# Changing a minibinder against ribulose-5-phosphate 4-epimerase

The target is ribulose-5-phosphate 4-epimerase from Gammaproteobacteria.

Target sequence: MTEQQLREEMVQIGASLFSRGYATGSAGNLSLLLPDGNLLATPTGACLGELQAQRLSVVTLQGEWISGDKPSKEVTFHRAVYLHNPACKAIVTCTATI

Starting binder sequence: MTFAEYERRADEIADRYGSPPERAARDALVILLYLADRFPGLIGRAEIFRDDDPDDPVELEVDGSFSVIDDDEEEPFETAADALARIAEILSR

Predicted starting complex, target first:
């Protein structure tokens, strides 16, 4: 998938989680591995139902913030998972209360 | 398979267990099934809290297999459908 396709996918995933009652407020985090090896991640404090593709955070696996809004603090954990699991292309964490 | 097709499949599974807790488990399953189909090697976690037990979530974990975690006990399943059934059972107690 292209970077633009992955950005649009993240927006769609976030909207779906939010509409189903997951990630109410700013809970929940997503990241996707980009074709260039960098991470596309949800920004800190972002509402998953209101993500904007052009504002998503881009971070290196070494932790450098490259572009977009400030990345979620969970990105440190996500980077560790990607580095330890070479086959991992996506990480999702979501919560719901019933 | 489209997102709507995953939704129908999850509804068929959830109808066996039929209540609001099972619907939350169904929604977690639909999202994780969709993502697992789109992203081979997905690592995902859904946490589901009850209003009256905020310290003890039921968790679904996806990492090459499906695991349900309750009271810090991990139980593996071969399929998402079996994990959903277990989550729905736990949430109905």
């Amino acid at each position: 998938m292209t970077e633009q396709q992955l950005r649009e996918e993240m927006v769609q995933i976030g909207a779906s989680l939010f509409s189903r009652g997951y990630a109410t407020g700013s809970a929940g985090n997503l990241s996707l591995l980009l074709p260039d090896g960098n991470l596309l991640a949800t920004p800190t404090g972002a509402c998953l139902g209101e993500l904007q593709a052009q504002r998503l955070s881009v971070v290196t696996l070494q932790g450098e913030w490259i572009s977009g809004d400030k990345p979620s603090k969970e990105v440190t954990f996500h980077r560790a998972v990607y580095l330890h699991n070479p086959a991992c292309k996506a990480i999702v964490t979501c919560t719901a209360t019933i | 398979m489209t997102f709507a097709e995953y939704e129908r499949r999850a509804d068929e599974i959830a109808d066996r267990y039929g209540s609001p807790p099972e619907r939350a488990a169904r929604d977690a399953l639909v999202i994780l099934l969709y993502l697992a189909d789109r992203f081979p090697g997905l690592i995902g976690r859904a946490e589901i809290f009850r209003d009256d037990d905020p310290d003890d979530p039921v968790e679904l974990e996806v990492d090459g297999s499906f695991s349900v975690i309750d009271d810090d006990e991990e139980e593996p399943f071969e399929t998402a459908a079996d994990a959903l059934a277990r989550i729905a059972e736990i949430l109905s107690r």

All structures and binding outcomes here are computed predictions, not measurements.

## Mutant 1: A46L/F49Y

A46L/F49Y appears to have no effect on predicted binding. In the starting binder's strand, A46 grazes target C94, while F49 rests against target T95 and T97 and makes backbone hydrogen bonds to target A96 and I98. Both changes add bulk, but the mutant cannot be placed reliably on the target, so its contacts are unknown. Neither change is kept.

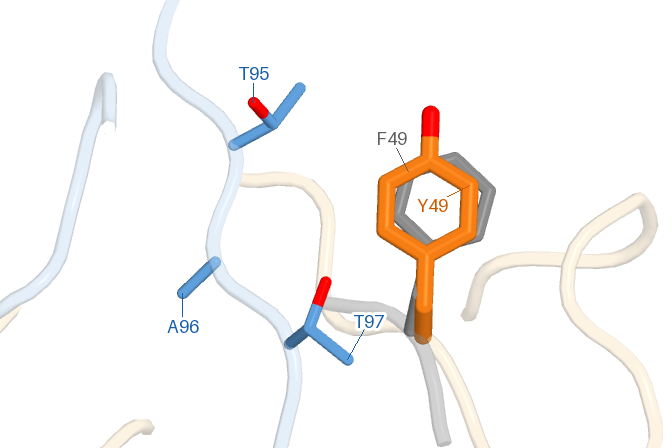
F49Y near target T95, A96 and T97, with the mutant laid onto the earlier pose, the old side chain gray, the new one orange and target residues blue. Dashes in these pictures mark polar contacts in a single prediction; the text goes by what most predictions agree on, which may be fewer bonds.

## Mutant 2: Y34F/E47D

The binder receives Y34F/E47D, and predicted binding stays about the same. Y34, in helix 2, only brushes target E9, and F34 has no steady contact. On the strand, D47 retains the backbone hydrogen bonds that E47 makes to target C94 and A96. Such bonds use main-chain atoms, which may be why a shorter side chain is tolerated. The starting design stays.

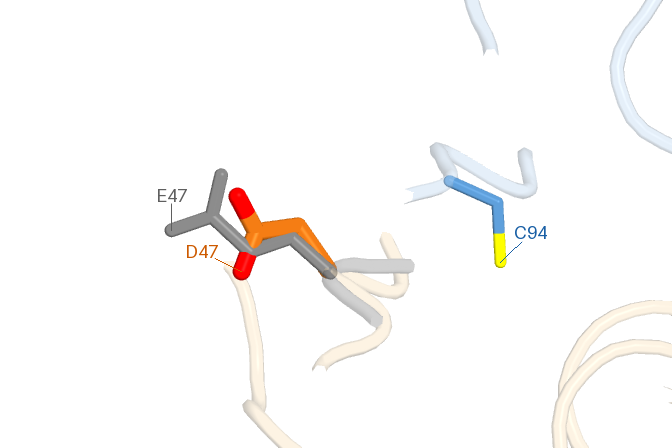
E47D beside target C94, with the old binder laid onto the new pose.

## Mutant 3: A28Y

Adding A28Y to the binder is expected to make binding weaker. A28, in helix 2, lies against target Y22 and hydrogen-bonds to it through the backbone. The mutant's placement is uncertain, but a tyrosine ring plausibly needs more room than this close approach allows. The change is dropped.

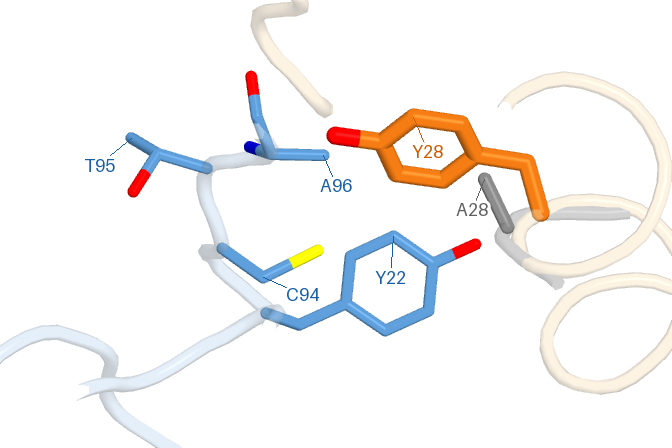
A28Y with target Y22, C94, T95 and A96.

## Mutant 4: R26Y

R26Y appears to leave predicted binding much as it is. R26, in helix 2, puts a positive charge near the positive target R20, whereas Y26 makes no lasting target contact. Removing a repulsion can help, but this one seems to cost little. R26 stays.

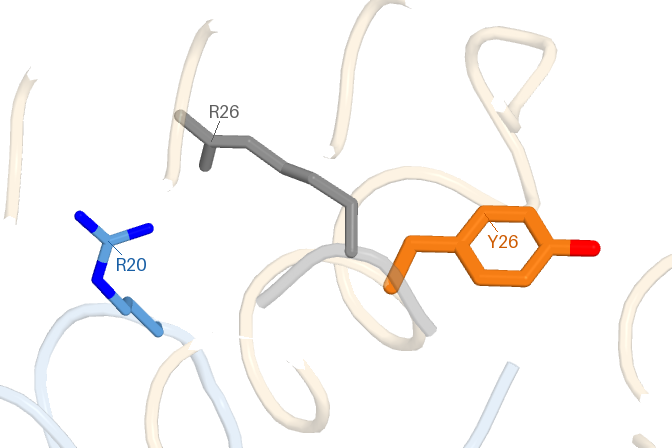
R26Y near target R20.

## Mutant 5: L42I/I48V

The changes L42I/I48V are made, and the predicted outcome for binding is a decline. L42, in the loop before the strand, contacts target A90, and I48, on the strand, contacts target I98. Reshaping one and shortening the other could loosen hydrophobic packing, but without a dependable model of the complex, contacts cannot settle the cause. Both are discarded.

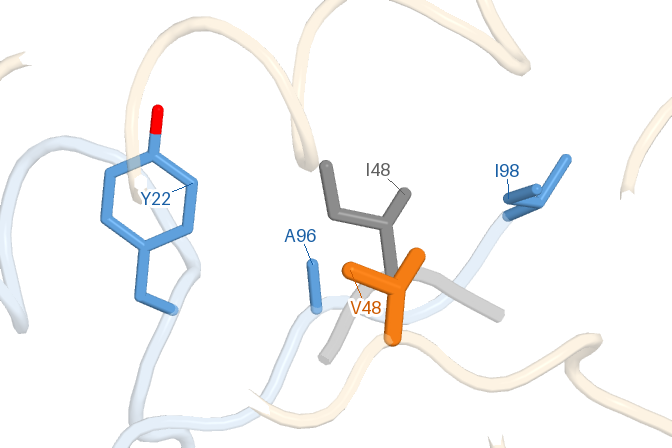
I48V with target Y22, A96 and I98.

## Mutant 6: D27E/A46P

Adding D27E/A46P is predicted to weaken binding. D27, in helix 2, leans on target Y22, and A46 lightly touches target C94; the new contacts are uncertain. Proline lacks a backbone NH and tends to distort strands, making it the likelier culprit, although this pair does not isolate it. The starting design remains the best design so far.

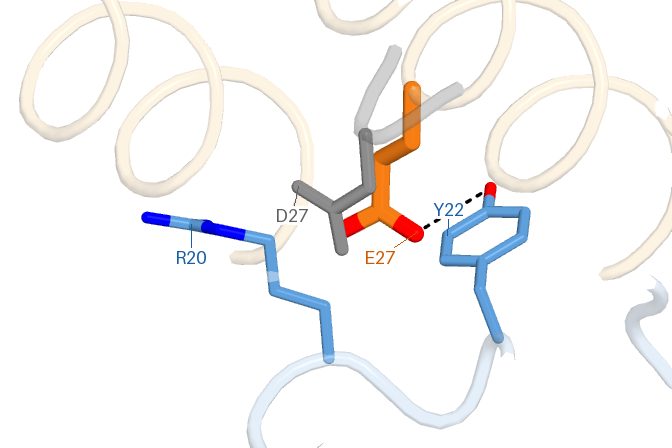
D27E near target R20 and Y22.

## Mutant 7: I48R/R50L

I48R/R50L appears to impair predicted binding. Both original strand residues sit against target I98, and the mutant finds no convincing position on the target. A charge at binder position 48 may suit that hydrophobic neighbor poorly, though losing R50 could also matter. Neither change is retained.

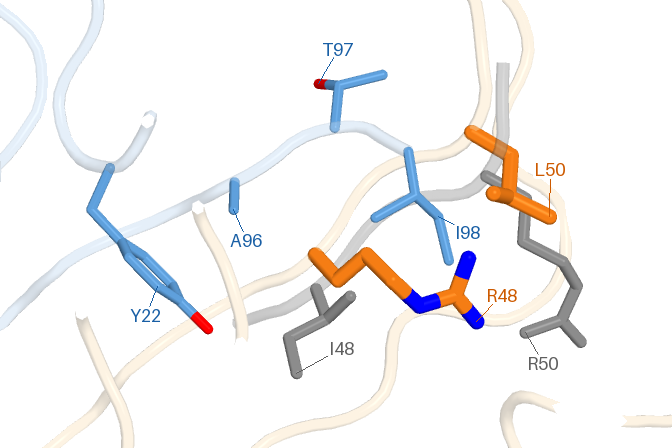
I48R/R50L laid onto the earlier pose, with target Y22, A96, T97 and I98.

## Mutant 8: F49K/D51K

The binder takes on F49K/D51K, and the predicted outcome for binding is an improvement. K49 keeps the backbone bonds to target A96 and I98 and the packing on target T95, but loses the contact with target T97. K51, in the following loop, preserves D51's backbone bond to target I98 and adds packing against target T97 and I98. Binder F3 also gains contact with target Q12.

Lysine offers a long hydrocarbon stem for packing while its charged tip can stay in water, which may suit this threonine-rich stretch. Neither change can be credited alone, and both enter the best design so far.

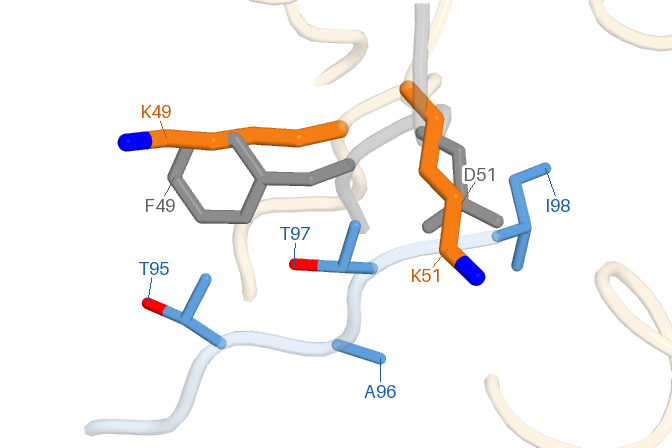
F49K/D51K alongside target T95, A96, T97 and I98.

## Mutant 9: A10L/D27E

Adding A10L/D27E is expected to make binding much tighter. In the best design so far, A10 in helix 1 scarcely reaches target R20, and D27 only skims target R20 and Y22. The longer L10 and E27 settle against target R20 and Y22, respectively. Binder Y6 gains packing and a hydrogen bond with target S16, and binder E7 gains a backbone hydrogen bond with target R20, although binder Y34 and I43 lose contacts with target E9 and V81.

The extra reach probably fills gaps, since both an arginine's stem and a tyrosine's ring offer surface to pack against. The pair is carried forward, with each change's share unknown. E27's presence here also strengthens the suspicion against proline in mutant 6.

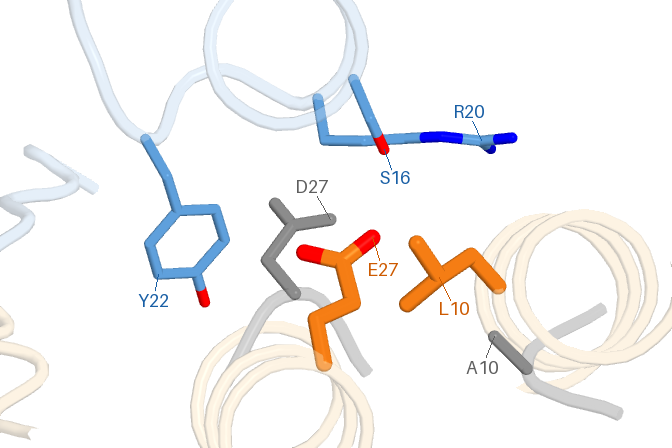
A10L/D27E with target S16, R20 and Y22.

## Mutant 10: D11R/K49R

D11R/K49R appears to impair predicted binding severely. D11, in helix 1, forms a salt bridge with target R20, while R11 hardly touches it, and binder E7's backbone bond to that arginine disappears too. R49 makes the same contacts as K49. Replacing an attractive charge with a repulsive one at position 11 is therefore the likelier cause. Both changes are dropped.

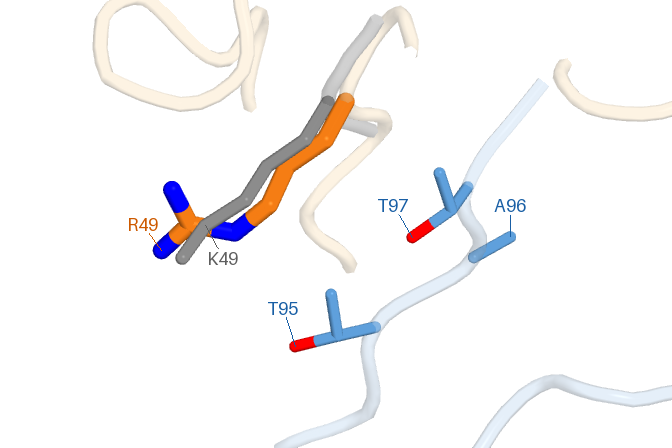
K49R beside target T95, A96 and T97.

## Mutant 11: I87L

A change is made to the binder, I87L, and predicted binding improves. Neither residue at this helix 3 position touches the target steadily. Elsewhere, binder E27 gains a hydrogen bond to target Y22 and binder K49 gains packing on target T97, while binder A28, I43 and K51 lose some packing. A shift within the binder's fold is possible, but the contacts give no clear explanation. L87 joins the best design so far.

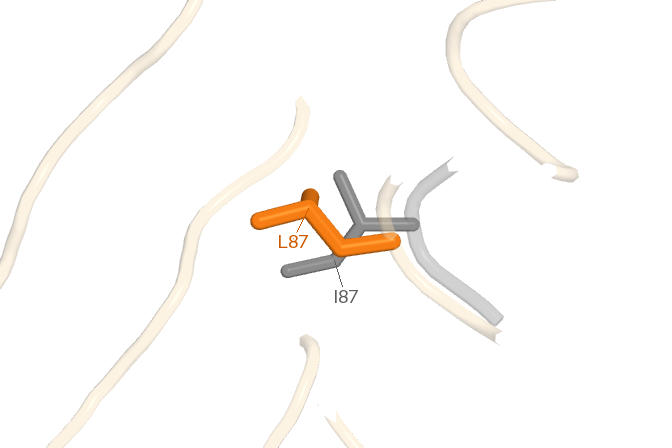
I87L, with no target residue close enough to be drawn.

## Mutant 12: A28L/L42V

Adding A28L/L42V is predicted to make binding far weaker. A28 now only grazes target Y22. L28 presses against that ring, but binder A24 loses its backbone hydrogen bond to it, and hydrogen bonds to target R20 and T95 also vanish. V42 keeps L42's contact with target A90 but not the one with target V92. As with A28Y, crowding near target Y22 is a reasonable inference. The pair is discarded.

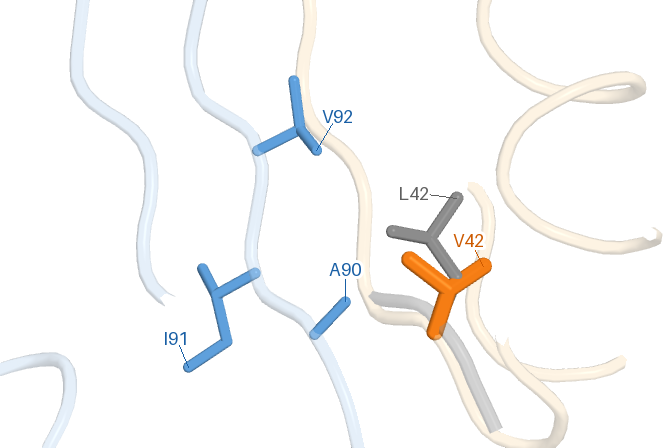
L42V near target A90, I91 and V92.

## Mutant 13: G44F/I48V

G44F/I48V appears to impair predicted binding greatly. G44, on the strand, has little contact with target V92, whereas F44 lies against target V92 and C94. V48, like I48, contacts target I98. However, binder L42 loses target V92, and binder E47 loses its packing and hydrogen bond with target T95. The ring may make room for itself by displacing its neighbors. Neither change is kept.

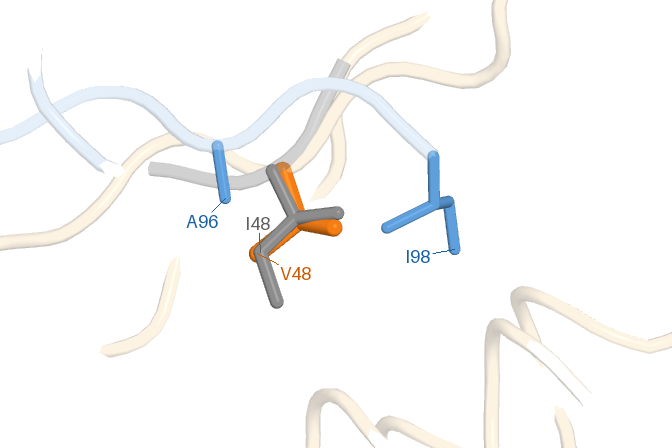
I48V beside target A96 and I98.

## Mutant 14: G44F

G44F is made alone, and the predicted outcome for binding is a steep decline. F44 again meets target V92 and C94, and binder L42 again loses target V92. New contacts from binder P20 to target I98 and binder P40 to target K89 suggest that the binder sits differently. G44F is thus enough for a large loss without I48V: added contacts need not mean a better fit. G44 stays.

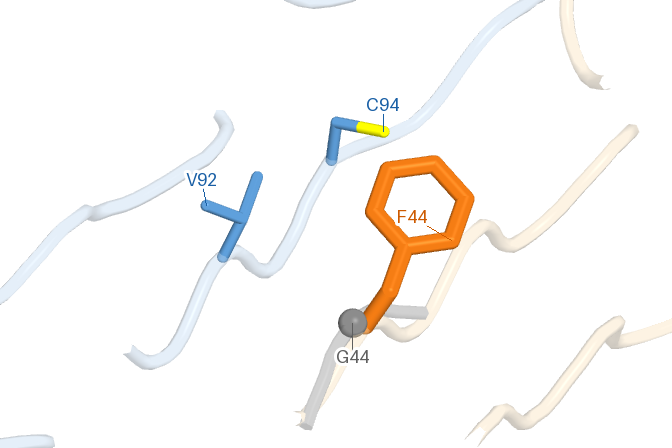
G44F with target V92 and C94.

## Mutant 15: E12A/G44F

Adding E12A/G44F is expected to make binding much weaker. Position 12, in helix 1, has no stable target contact as either residue. F44 once more rests on target V92 and C94 as binder L42 loses target V92, and hydrogen bonds to target R20 and T95 are lost. E12A evidently does not offset the phenylalanine, and both are dropped.

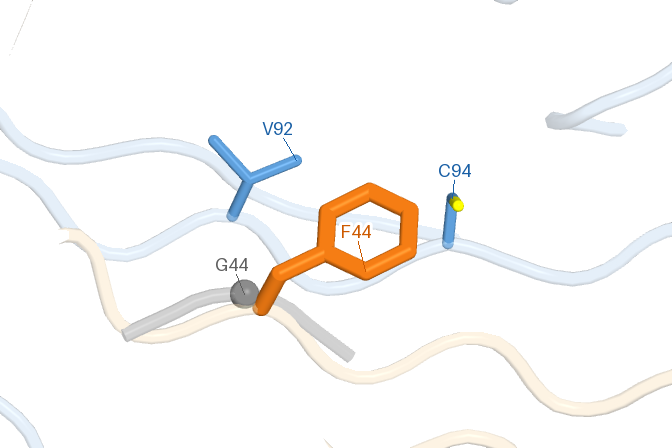
G44F in the double mutant, beside target V92 and C94.

## Mutant 16: L42V/D72G

L42V/D72G appears to have little effect on predicted binding. V42 holds target A90 but gives up target V92, and binder E27 loses its hydrogen bond to target Y22. Loop position 72 has no steady target contact before or after. These losses seem affordable, which points toward A28L in mutant 12 and suggests that G44F does more than disturb L42. The best design so far is unchanged.

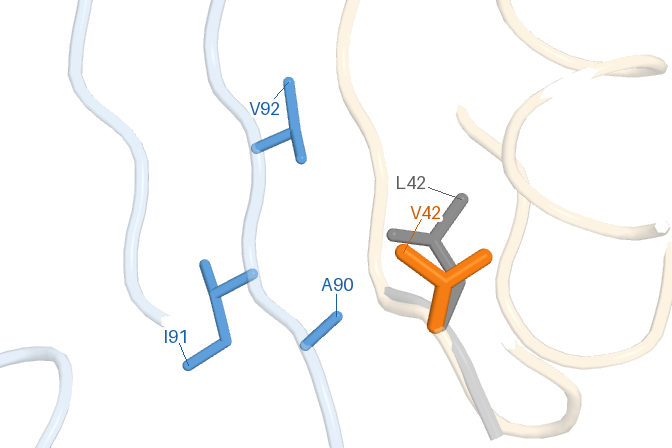
L42V with target A90, I91 and V92.

## Mutant 17: R50I

The binder receives R50I, and predicted binding declines sharply. I50 contacts target I98 as R50 does, but binder K51 and L91 both lose their packing on that residue. Isoleucine branches close to the backbone and may disrupt a cluster that the flexible arginine accommodates. R50 stays.

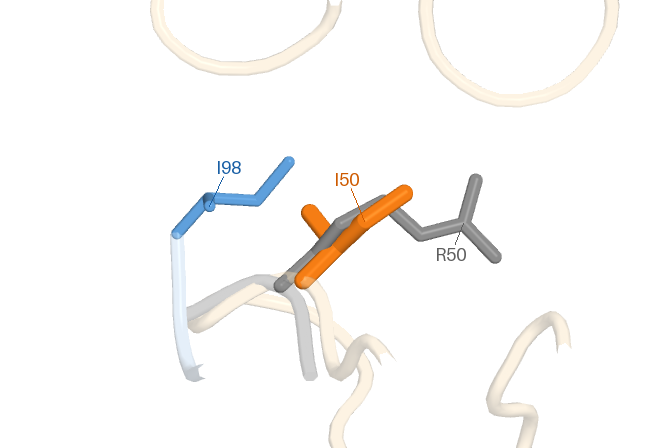
R50I beside target I98.

## The resulting design

The overall best is mutant 11, carrying A10L/D27E/F49K/D51K/I87L. It is predicted to bind far better than the start, and its interface is modelled with confidence.

Final binder sequence: MTFAEYERRLDEIADRYGSPPERAAREALVILLYLADRFPGLIGRAEIKRKDDPDDPVELEVDGSFSVIDDDEEEPFETAADALARLAEILSR

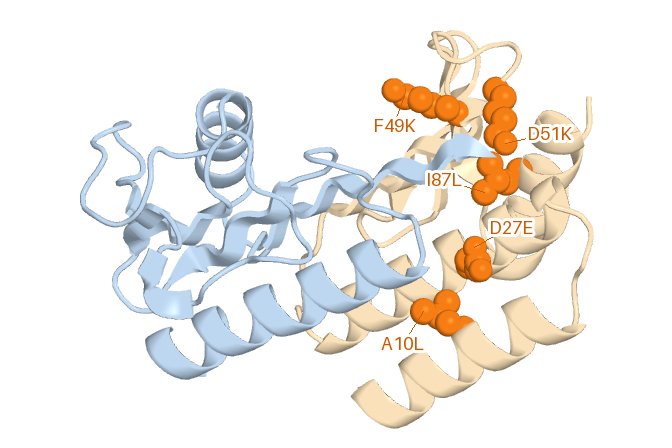
The whole final complex, with the target pale blue, the binder pale orange and side chains that differ from the start as orange spheres.

## What this target wants from a binder

The predictions favor a binder strand whose backbone, at positions 43, 45, 47, 49 and the adjoining 51, pairs with target A90 through I98. Lysines at binder positions 49 and 51 are favored together, while binder I48, R50, K51 and L91 gather around target I98.

On the target's helical surface, the favored design places hydrophobic I31, L35 and F39 over the patch containing target I13 and L17, and pairs binder R38 with target E9. Target R20 is met by acidic binder residues at 7 and 11 and a leucine at 10, and target Y22 by a glutamate at 27. Leucine is also preferred to isoleucine at binder position 87, away from direct contact.

The predictions argue against bulky side chains at binder positions 28 and 44, and against isoleucine at 50. Proline at 46 and arginine at 11 or 48 also look unfavorable, though that evidence comes only from paired changes.